The target is a recombinase family protein from an unclassified Virgibacillus, and the sequence used here may represent just one domain.

Target sequence: MKCVAYVRTASKNNEVALTKQMEMIKEFISEKNWKLDSVYTDVESGVKVNENLHKMIEDAQKGKIDVIVAADTTRILRTKEMANVLGKLYELNKVHLITVDNRINTFLNDDITVLNVYAYLNECEAKVMSQRIKDGKRFKKQKS

The binder is an antibody Fv with a heavy chain (HC) and a light chain (LC), each numbered sequentially rather than by an antibody scheme. Residues without a chain label belong to the target.

Starting design: VH: QVQLVQSGAEVKKPGASVKVSCKASGYWKQIRQINWVRQAPGQGLEWMGLIHLNKPFTNYAQKLQGRVTMTTDTSTSTAYMELRSLRSDDTAVYYCARGEPGSRGSYWGQGTLVTVSS VL: DIQMTQSPSSLSASVGDRVTITCKASQNVFNNLGWYQQKPGKAPKRLIYSASFLSSGVPSRFSGSGSGTEFTLTISNLQPEDFATYYCQQTFSETKTFGQGTKLEIK

Folding the sequences together gives this model.
């Protein structure tokens, strides 16, 4: 079983957030008696967006990856485009996807329509958070 | 179309083993996983485990861990379930089933009666 | 293991009736639930996957609803071929589990 981890964080807290994700993933993989082959890491910077995610997808297309493990859906299912790419790879028997919280486990549940559901929910949550940040800055700027 | 044809009924003594076969006709390469389910006489369905055909993943019901082994043979398009150390409460009809996305329907073998008696 | 409890254990109904079968999970299974129909001497047939989606070839008089810990199978306009035993199954955990079954008999 060629098992890889995907971890992602914002630049400010990258070490702590990355360490927590890796601890969750390593514990999960150990329970399965799997060996972790590789780790793909992205830090949100605005310049090198999803560089290692794209490399991971390329490696999966080449048959180098059997399963991708992420801590939760917000790390890997951030857009509908990503859900479609991973869904296609699963349909081609190229790769399986697991989140440690078990919301996604394509070995156990073969209905992958859920990938699009989580991608949609995660996109909506990101929009709400972005709006809250903008509103917070606008409110702070308004000194009434 | 895929059809799952199982081996014939078996009578076993306690302590023996049984190996049930499940042969797929048609498009073996379209099958991602095979599930095994059993049903004791007059009782409900009990999931036993699953095996993936294209990735090295097998998962067994906790109750059966250590007594069950599931394997496949791609050259003959056949899945196998072996249950060891048989007890009388293992008497059941054993089914294999193809796991598929809902759009492809549900495909089950005809069932194999295994009777464990002394 | 996640326990799946069906109710009722059996019911009697007439052709044309609407019936409802309930399934409760001992913990959150999200939408990872299927419904199966089994007639005597036959293998089960999947009716519903992911709580609410009809499997291919299943009549629209069957419907599934619910999420989390409570789920419902509804059969509208019962037909003679619908008299069977029905099972729910959770597919969330590593050990998949069936409910104990509900026998639907003709009145």
């Amino acid at each position: 079983m060629k098992c890889v981890a995907y971890v992602r964080t914002a630049s400010k807290n990258n070490e702590v957030a990355l360490t927590k994700q890796m601890e969750m993933i390593k514990e999960f993989i150990s329970e399965k008696n799997w060996k972790l082959d590789s780790v793909y890491t992205d830090v949100e910077s605005g310049v090198k967006v999803n560089e290692n995610l794209h490399k991971m997808i390329e490696d999966a297309q080449k048959g180098k990856i059997d399963v991708i493990v992420a801590a939760d859906t917000t790390r890997i299912l951030r857009t509908k485009e990503m859900a479609n790419v991973l869904g296609k790879l699963y349909e081609l028997n190229k790769v399986h996807l697991i989140t440690v919280d078990n919301r996604i486990n394509t070995f156990l549940n073969d209905d992958i329509t859920v990938l699009n559901v989580y991608a949609y929910l995660n996109e909506c949550e990101a929009k709400v958070m972005s709006q809250r940040i903008k509103d917070g800055k606008r409110f702070k700027k308004q000194k009434s | 179309q895929v059809q799952l044809v199982q081996s014939g009924a078996e009578v076993k003594k306690p302590g023996a083993s049984v190996k049930v076969s499940c042969k797929a006709s048609g498009y073996w390469k379209q099958i991602r996983q095979i599930n095994w389910v059993r049903q004791a006489p007059g009782q409900g369905l009990e999931w036993m485990g699953l095996i993936h055909l294209n990735k090295p993943f097998t998962n067994y019901a906790q109750k059966l861990q250590g007594r069950v082994t599931m394997t496949t043979d791609t050259s003959t398009s056949t899945a196998y379930m072996e249950l060891r150390s048989l007890r009388s409460d293992d008497t059941a009809v054993y089914y294999c089933a193809r796991g598929e996305p809902g759009s492809r329907g549900s495909y089950w073998g005809q069932g194999t009666l295994v009777t464990v008696s002394s | 293991d996640i326990q799946m409890t069906q109710s009722p254990s059996s019911l009697s109904a007439s052709v044309g009736d609407r019936v409802t079968i309930t399934c409760k999970a001992s913990q959150n299974v999200f939408n990872n639930l299927g419904w199966y129909q089994q007639k005597p001497g036959k293998a089960p047939k999947r009716l519903i996957y992911s709580a609410s989606f009809l499997s291919s070839g299943v009549p629209s008089r069957f419907s599934g609803s619910g999420s989390g810990t409570e789920f419902t199978l509804t059969i509208s306009n019962l037909q003679p071929e619908d008299f069977a035993t029905y099972y729910c199954q959770q597919t969330f955990s590593e050990t998949k589990t069936f409910g104990q079954g509900t026998k639907l008999e003709i009145k």

The site consists mostly of loops. Its centre runs from N102 to D111, where hydrophobic F107 and L108 precede N109 and the acidic pair D110 and D111. Around it lie M1, K32, W34, D66 and the stretch from Y90 to H96. At the start, CDR-H2 covers F107 and its neighbours, HC R32 reaches Y90, E91 and N93, and the light chain follows the central loop. All structures here are predicted, and every binding outcome is computed from them rather than measured. Each variant is built on the best design so far, called the parent.

The first variant, HC K55->F/HC F57->L/LC N32->S/LC T91->Y, is predicted to bind far worse than the starting design. In that parent, HC K55 forms a salt bridge with D66 and lies against H96 and F107, while HC F57 contacts W34, F107 and L108. LC N32 hydrogen-bonds to N109, and LC T91 only grazes the loop. Phenylalanine cannot replace lysine's charge, and leucine offers less surface than a ring. Either could matter, but the variant has no reliable pose to inspect.

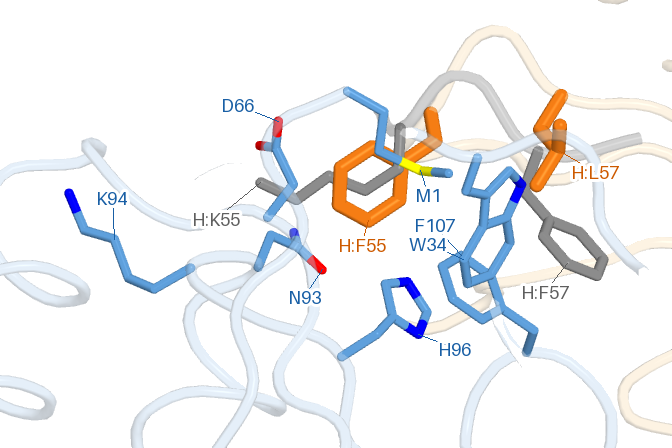
HC K55->F/HC F57->L near target W34, D66, H96 and F107, with old side chains in gray, new ones in orange and target residues in blue. In every panel, a dashed line is a polar contact in that particular model; the text counts only contacts that most of the models share.

If HC K55->M/HC P101->R is applied, predicted binding goes down. Methionine preserves the packing against D66, H96 and F107 but gives up the salt bridge, suggesting that filling this space is not enough. In CDR-H3, HC R101 merely brushes E91 and D110. The contact of HC P56 with M1 and the backbone hydrogen bond from HC E100 to D110 also disappear, so charge may be only part of the cost.

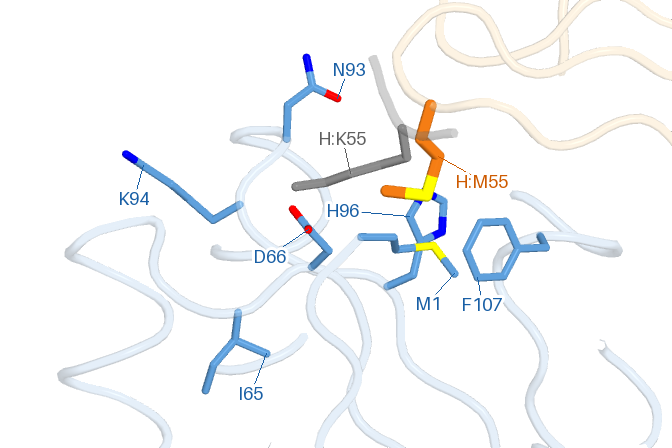
HC K55->M beside target D66, H96 and F107.

Given HC F57->A/HC E100->N, the variant is expected to fall far short of the parent. No dependable complex emerges. Alanine removes the ring that covers W34, F107 and L108, whereas HC E100 bonds to D110 through its backbone, as asparagine could in principle do too. The missing ring is therefore the likelier cause.

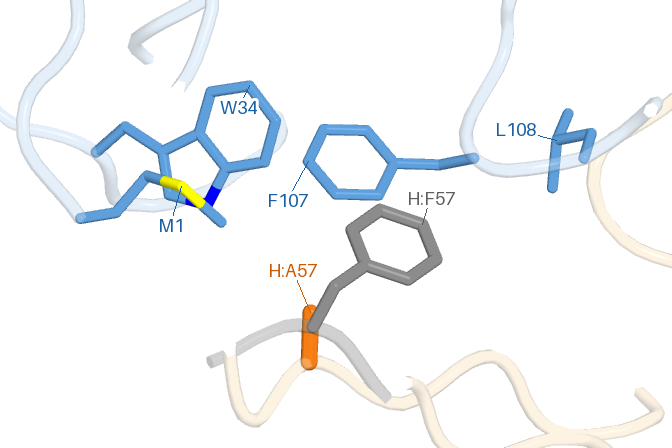
HC F57->A laid onto the parent's pose, near target W34, F107 and L108.

Against the parent, HC P56->Y/HC E100->V is predicted to be worse. The old residues touch M1 and D110 respectively, and neither replacement holds a steady contact. CDR-H2 also seems to shift: HC H52 and HC N54 gain packing against H96 and N93, but HC H52 loses its hydrogen bond to the F107 backbone, HC K55 leaves F107, and HC F57 leaves W34. Proline's rigidity may help keep these neighbours in place.

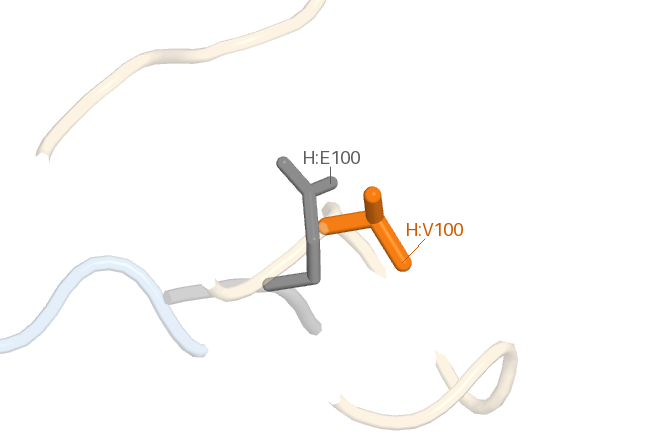
HC E100->V with the parent laid onto the variant's pose and no target residue close enough to draw.

With HC K29->S/LC F30->Y/LC N32->Y/LC F92->Y applied, predicted binding goes up, and this variant becomes the parent. In CDR-L1, LC Y32 trades asparagine's hydrogen bond to N109 for one to the R103 backbone, and its ring rests against R103, N109 and V114. Tyrosine suits such a loop because it offers both a broad face and a polar tip. The other positions keep their roles: HC S29 skims N93, LC Y30 lies against R103, and LC Y92 retains its packing and backbone bond with N102. The contacts point to LC Y32, although no variant isolates it.

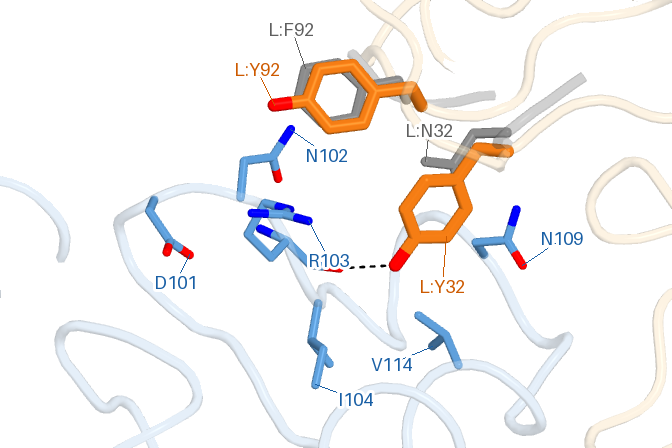
LC F92->Y/LC N32->Y beside target N102, R103, N109 and V114.

Given HC S29->F/HC F57->Y/HC G102->Y/LC Y32->F, binding is expected to fall well below the new parent's, a large loss. Lacking the hydroxyl, LC F32 loses the bond to the R103 backbone, and its V114 contact goes too. HC Y57 picks up M1 but drops L108, and HC F29 still only grazes N93. Meanwhile, HC Y102 gains a hydrogen bond to E91 and packs against E91 and I112. New contacts thus need not improve a design. The missing hydroxyl is one plausible contributor to the loss.

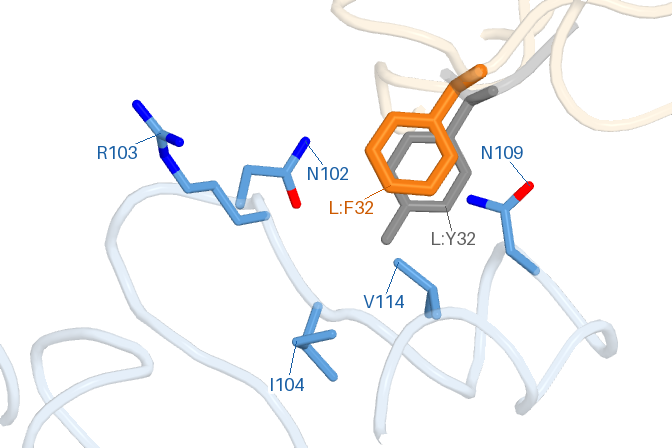
LC Y32->F beside target R103, N109 and V114.

For HC N54->Y/HC F57->Y/HC E100->Y/LC Y92->H, the prediction is worse binding than the parent's. HC Y54 adds a bond to the N93 backbone and a contact with K94, but HC Y57 here touches only F107. HC Y100 loses the bond to D110, and LC H92 hydrogen-bonds to N102 without packing against it. HC R32 and HC P56 also lose their packing with N93 and M1. These scattered losses seem to outweigh the local gain.

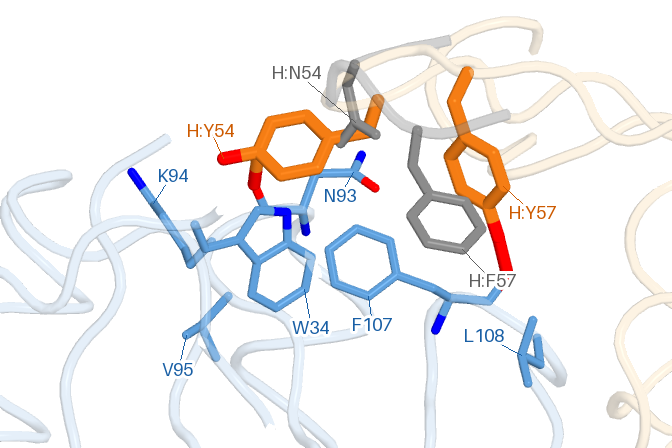
HC F57->Y/HC N54->Y near target W34, N93, K94 and F107.

If HC R32->Y/HC K55->R/HC F57->L/LC N31->K is applied, predicted binding drops sharply. The variant cannot be placed with confidence, so only the parent offers clues. There, HC R32 lies along Y90, E91 and N93 and bonds to the E91 backbone, while LC N31 hardly reaches V114. Arginine keeps the positive charge at HC 55, but that does not rescue a design in which HC R32 and the HC F57 ring are also replaced.

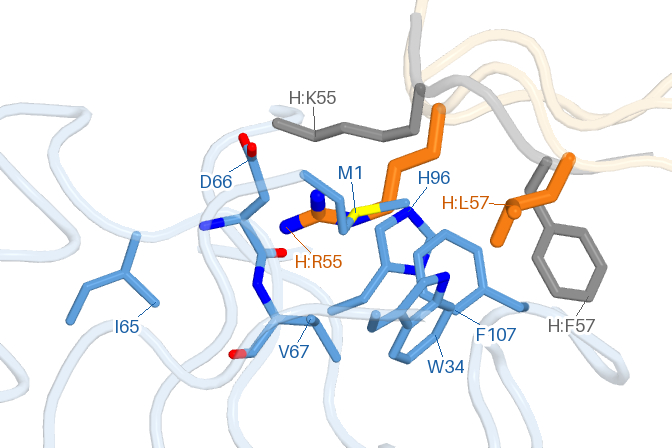
HC K55->R/HC F57->L laid onto the parent's pose, near target W34, D66, H96 and F107.

A variant carrying HC S29->F/HC K55->E/HC F57->Y/LC Y32->F is expected to trail the parent by a wide margin. Again the pose is uncertain. In the parent's arrangement, glutamate would face D66 with a like charge, probably turning attraction into repulsion, and LC F32 could not hydrogen-bond to R103 as tyrosine does.

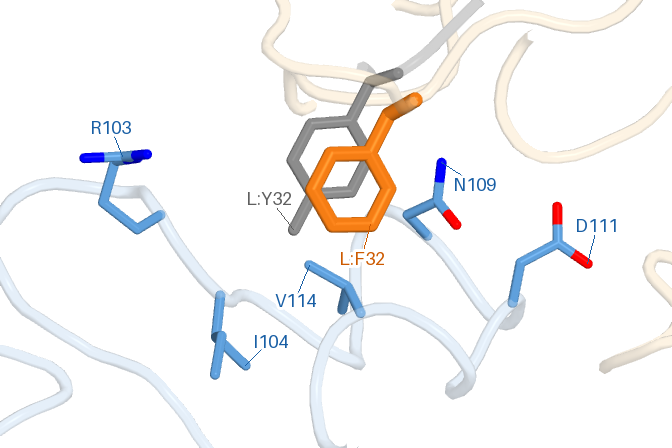
LC Y32->F laid onto the parent's pose, near target R103, N109 and V114.

Compared with the parent, HC R32->H/HC H52->V/LC S50->R/LC T91->L is predicted to be far worse. Each replaced residue makes a hydrogen bond in the parent: HC R32 to the E91 backbone, HC H52 to the F107 backbone, LC S50 to T113, and LC T91 to N109. Valine and leucine side chains cannot make such bonds, and the other substitutions greatly alter reach. Without a trustworthy pose, their effects cannot be separated.

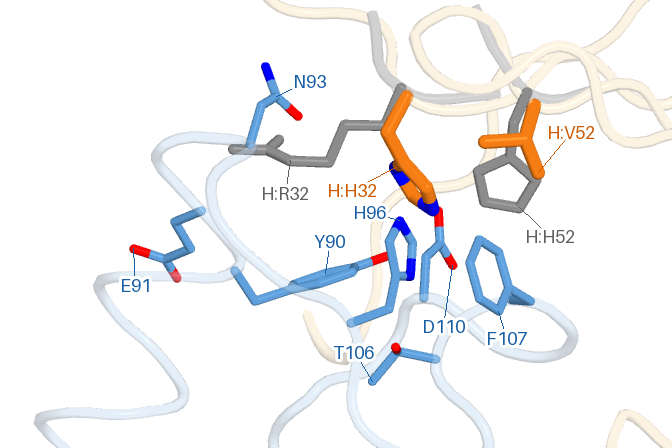
HC R32->H/HC H52->V laid onto the parent's pose, near target Y90, E91, N93 and F107.

When HC W28->G/HC F57->Y is applied, predicted binding rises, and both substitutions are carried forward. HC Y57 keeps W34, F107 and L108 while adding M1. This tyrosine also appears in earlier losing variants, but wherever those have a reliable pose it covers only part of the patch, so its value seems to depend on context. HC 28 has no steady target contact before or after, though glycine could help indirectly by changing how CDR-H1 bends.

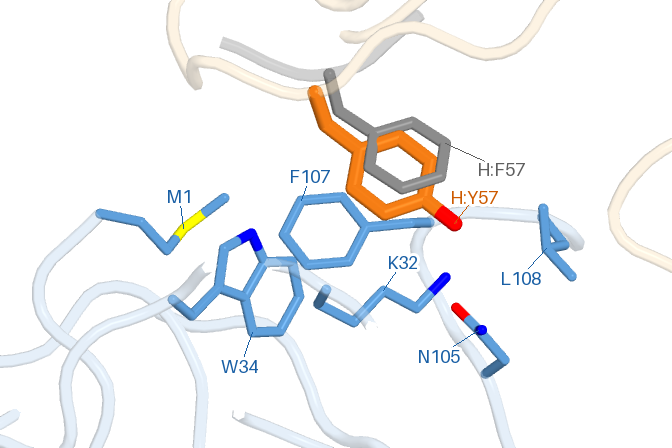
HC F57->Y among target M1, W34, F107 and L108.

Given HC Q33->N/LC F53->K, the variant is expected to surpass the parent, and it takes over that role. In CDR-L2, a phenylalanine with no steady contact becomes a lysine that forms a salt bridge with D111 and a hydrogen bond to T113. The shorter HC N33 gives up glutamine's bond to the F107 backbone and only brushes D110, while HC K55 gains a bond to the K94 backbone. Pairing with the loop's acidic end is a likely benefit, though neither substitution is tested alone.

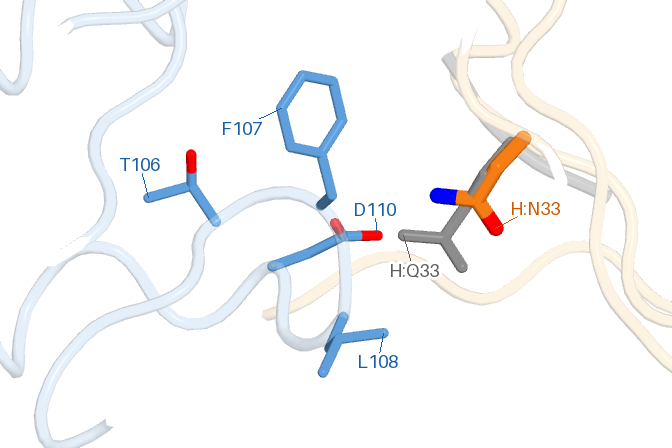
HC Q33->N near target T106, F107, L108 and D110.

Against this parent, HC K55->N/HC Y57->W is computed to be far worse. Short, neutral HC N55 touches M1 and F107 but loses D66, H96 and K94. Bulky HC W57 keeps W34 and F107 and exchanges M1 and L108 for K32 and I98. Elsewhere, CDR-H3 gains bonds to D110 and D111, and HC R32 stops packing against E91. The gains apparently cannot offset the lost salt bridge and altered packing.

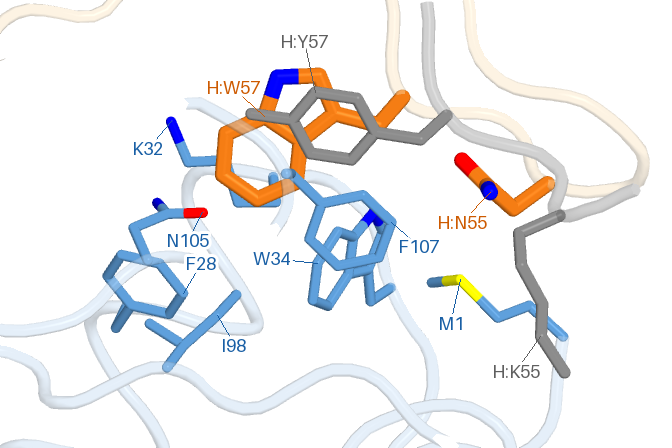
HC Y57->W/HC K55->N near target M1, K32, W34, I98 and F107.

If HC K55->P/HC Y57->R/LC S50->Q/LC S93->Y is applied, predicted binding falls steeply. No convincing pose is found. Proline removes the partner for D66 and constrains the backbone, while arginine brings a charge to a largely hydrophobic patch. Glutamine may also disturb the bond that LC S50 now makes to D111. LC S93 has only a glancing contact with L108 to lose.

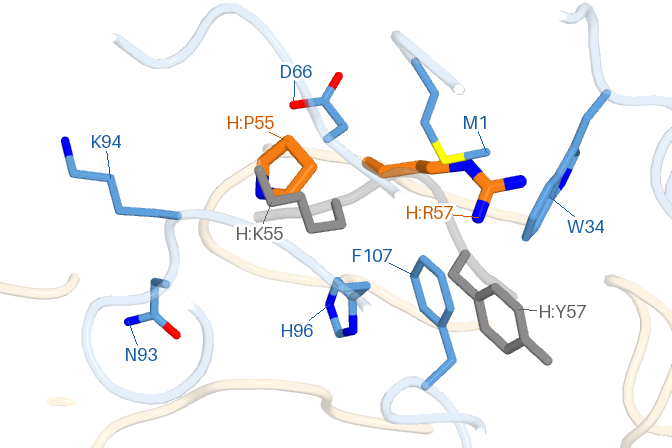
HC K55->P/HC Y57->R near target M1, W34, D66 and F107.

With HC R32->M/HC K55->N/HC Y57->W/HC P101->Y, the variant is expected to fall far short of the parent. Its placement is unresolved. In the parent, HC R32 forms a salt bridge with E91 and hydrogen-bonds to N93 and the Y90 and E91 backbones, whereas HC P101 scarcely meets D110. Methionine cannot supply arginine's polar interactions, and removing the partners for both E91 and D66 probably contributes to the loss.

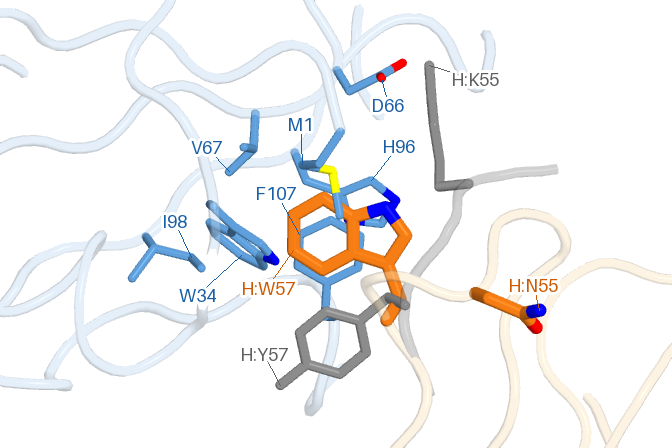
HC Y57->W/HC K55->N laid onto the parent's pose, near target W34, D66, H96 and F107.

Set against the parent, HC Q30->Y/HC N54->H is predicted to be about equivalent, and the parent stays. Tyrosine rests against N93 as glutamine does, and HC H54 gives up only a faint contact with that residue. HC R32 loses its packing against E91 and HC K55 its bond to K94, which suggests some tolerance for small adjustments here.

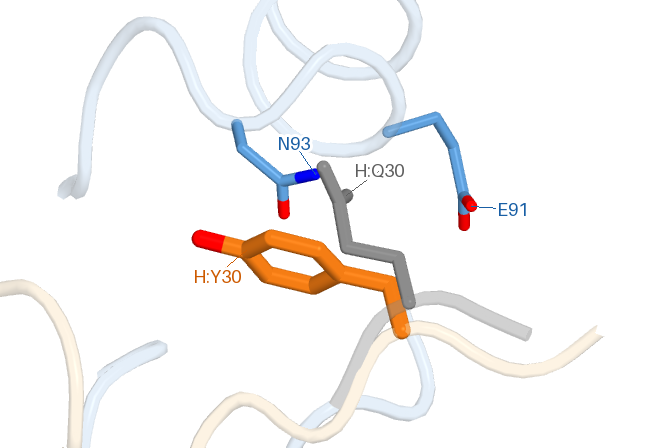
HC Q30->Y beside target E91 and N93.

The best design overall carries HC W28->G/HC K29->S/HC Q33->N/HC F57->Y and LC F30->Y/LC N32->Y/LC F53->K/LC F92->Y. It is predicted to bind far better than the starting design, and its interface is modelled with confidence.

Final design: VH: QVQLVQSGAEVKKPGASVKVSCKASGYGSQIRNINWVRQAPGQGLEWMGLIHLNKPYTNYAQKLQGRVTMTTDTSTSTAYMELRSLRSDDTAVYYCARGEPGSRGSYWGQGTLVTVSS VL: DIQMTQSPSSLSASVGDRVTITCKASQNVYNYLGWYQQKPGKAPKRLIYSASKLSSGVPSRFSGSGSGTEFTLTISNLQPEDFATYYCQQTYSETKTFGQGTKLEIK

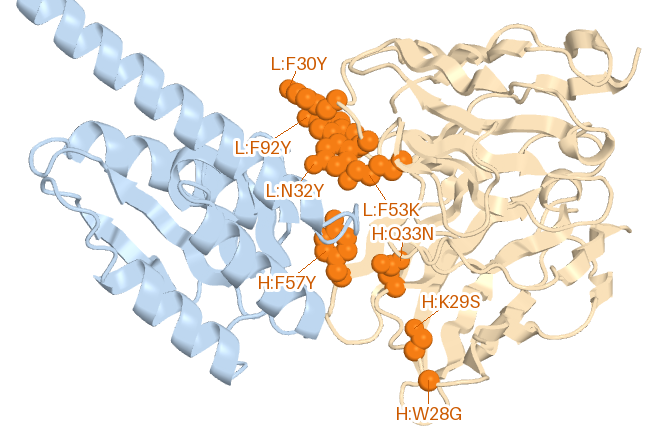
The whole final complex, with the target in pale blue, the binder in pale orange and side chains that differ from the start as orange spheres.

For this target, the predictions favor aromatic packing around the central loop, flanked by positive side chains that meet acidic residues. On the heavy chain, that means tyrosine or phenylalanine at HC 57 over W34, F107 and L108, lysine at HC 55 for D66, and arginine at HC 32 for Y90, E91 and N93. HC H52 bonds to the F107 backbone, and HC P56 touches M1. On the light chain, they favor tyrosine at LC 32 for the R103 backbone, lysine at LC 53 for D111, and aromatic rings at LC 30 and LC 92 against R103 and N102. Small, polar LC S50 and LC T91 bond to D111 and N109, while LC E94 pairs with K32 and LC K96 bonds to the L108 backbone.

The predictions disfavor replacing HC K55 or HC R32, removing the LC Y32 hydroxyl, or putting a small, aliphatic, charged or oversized side chain at HC 57. Because every variant combines substitutions, these preferences are inferences from recurring patterns. Taken together, they favor adding contacts only where the existing salt bridges and the packing around F107 survive.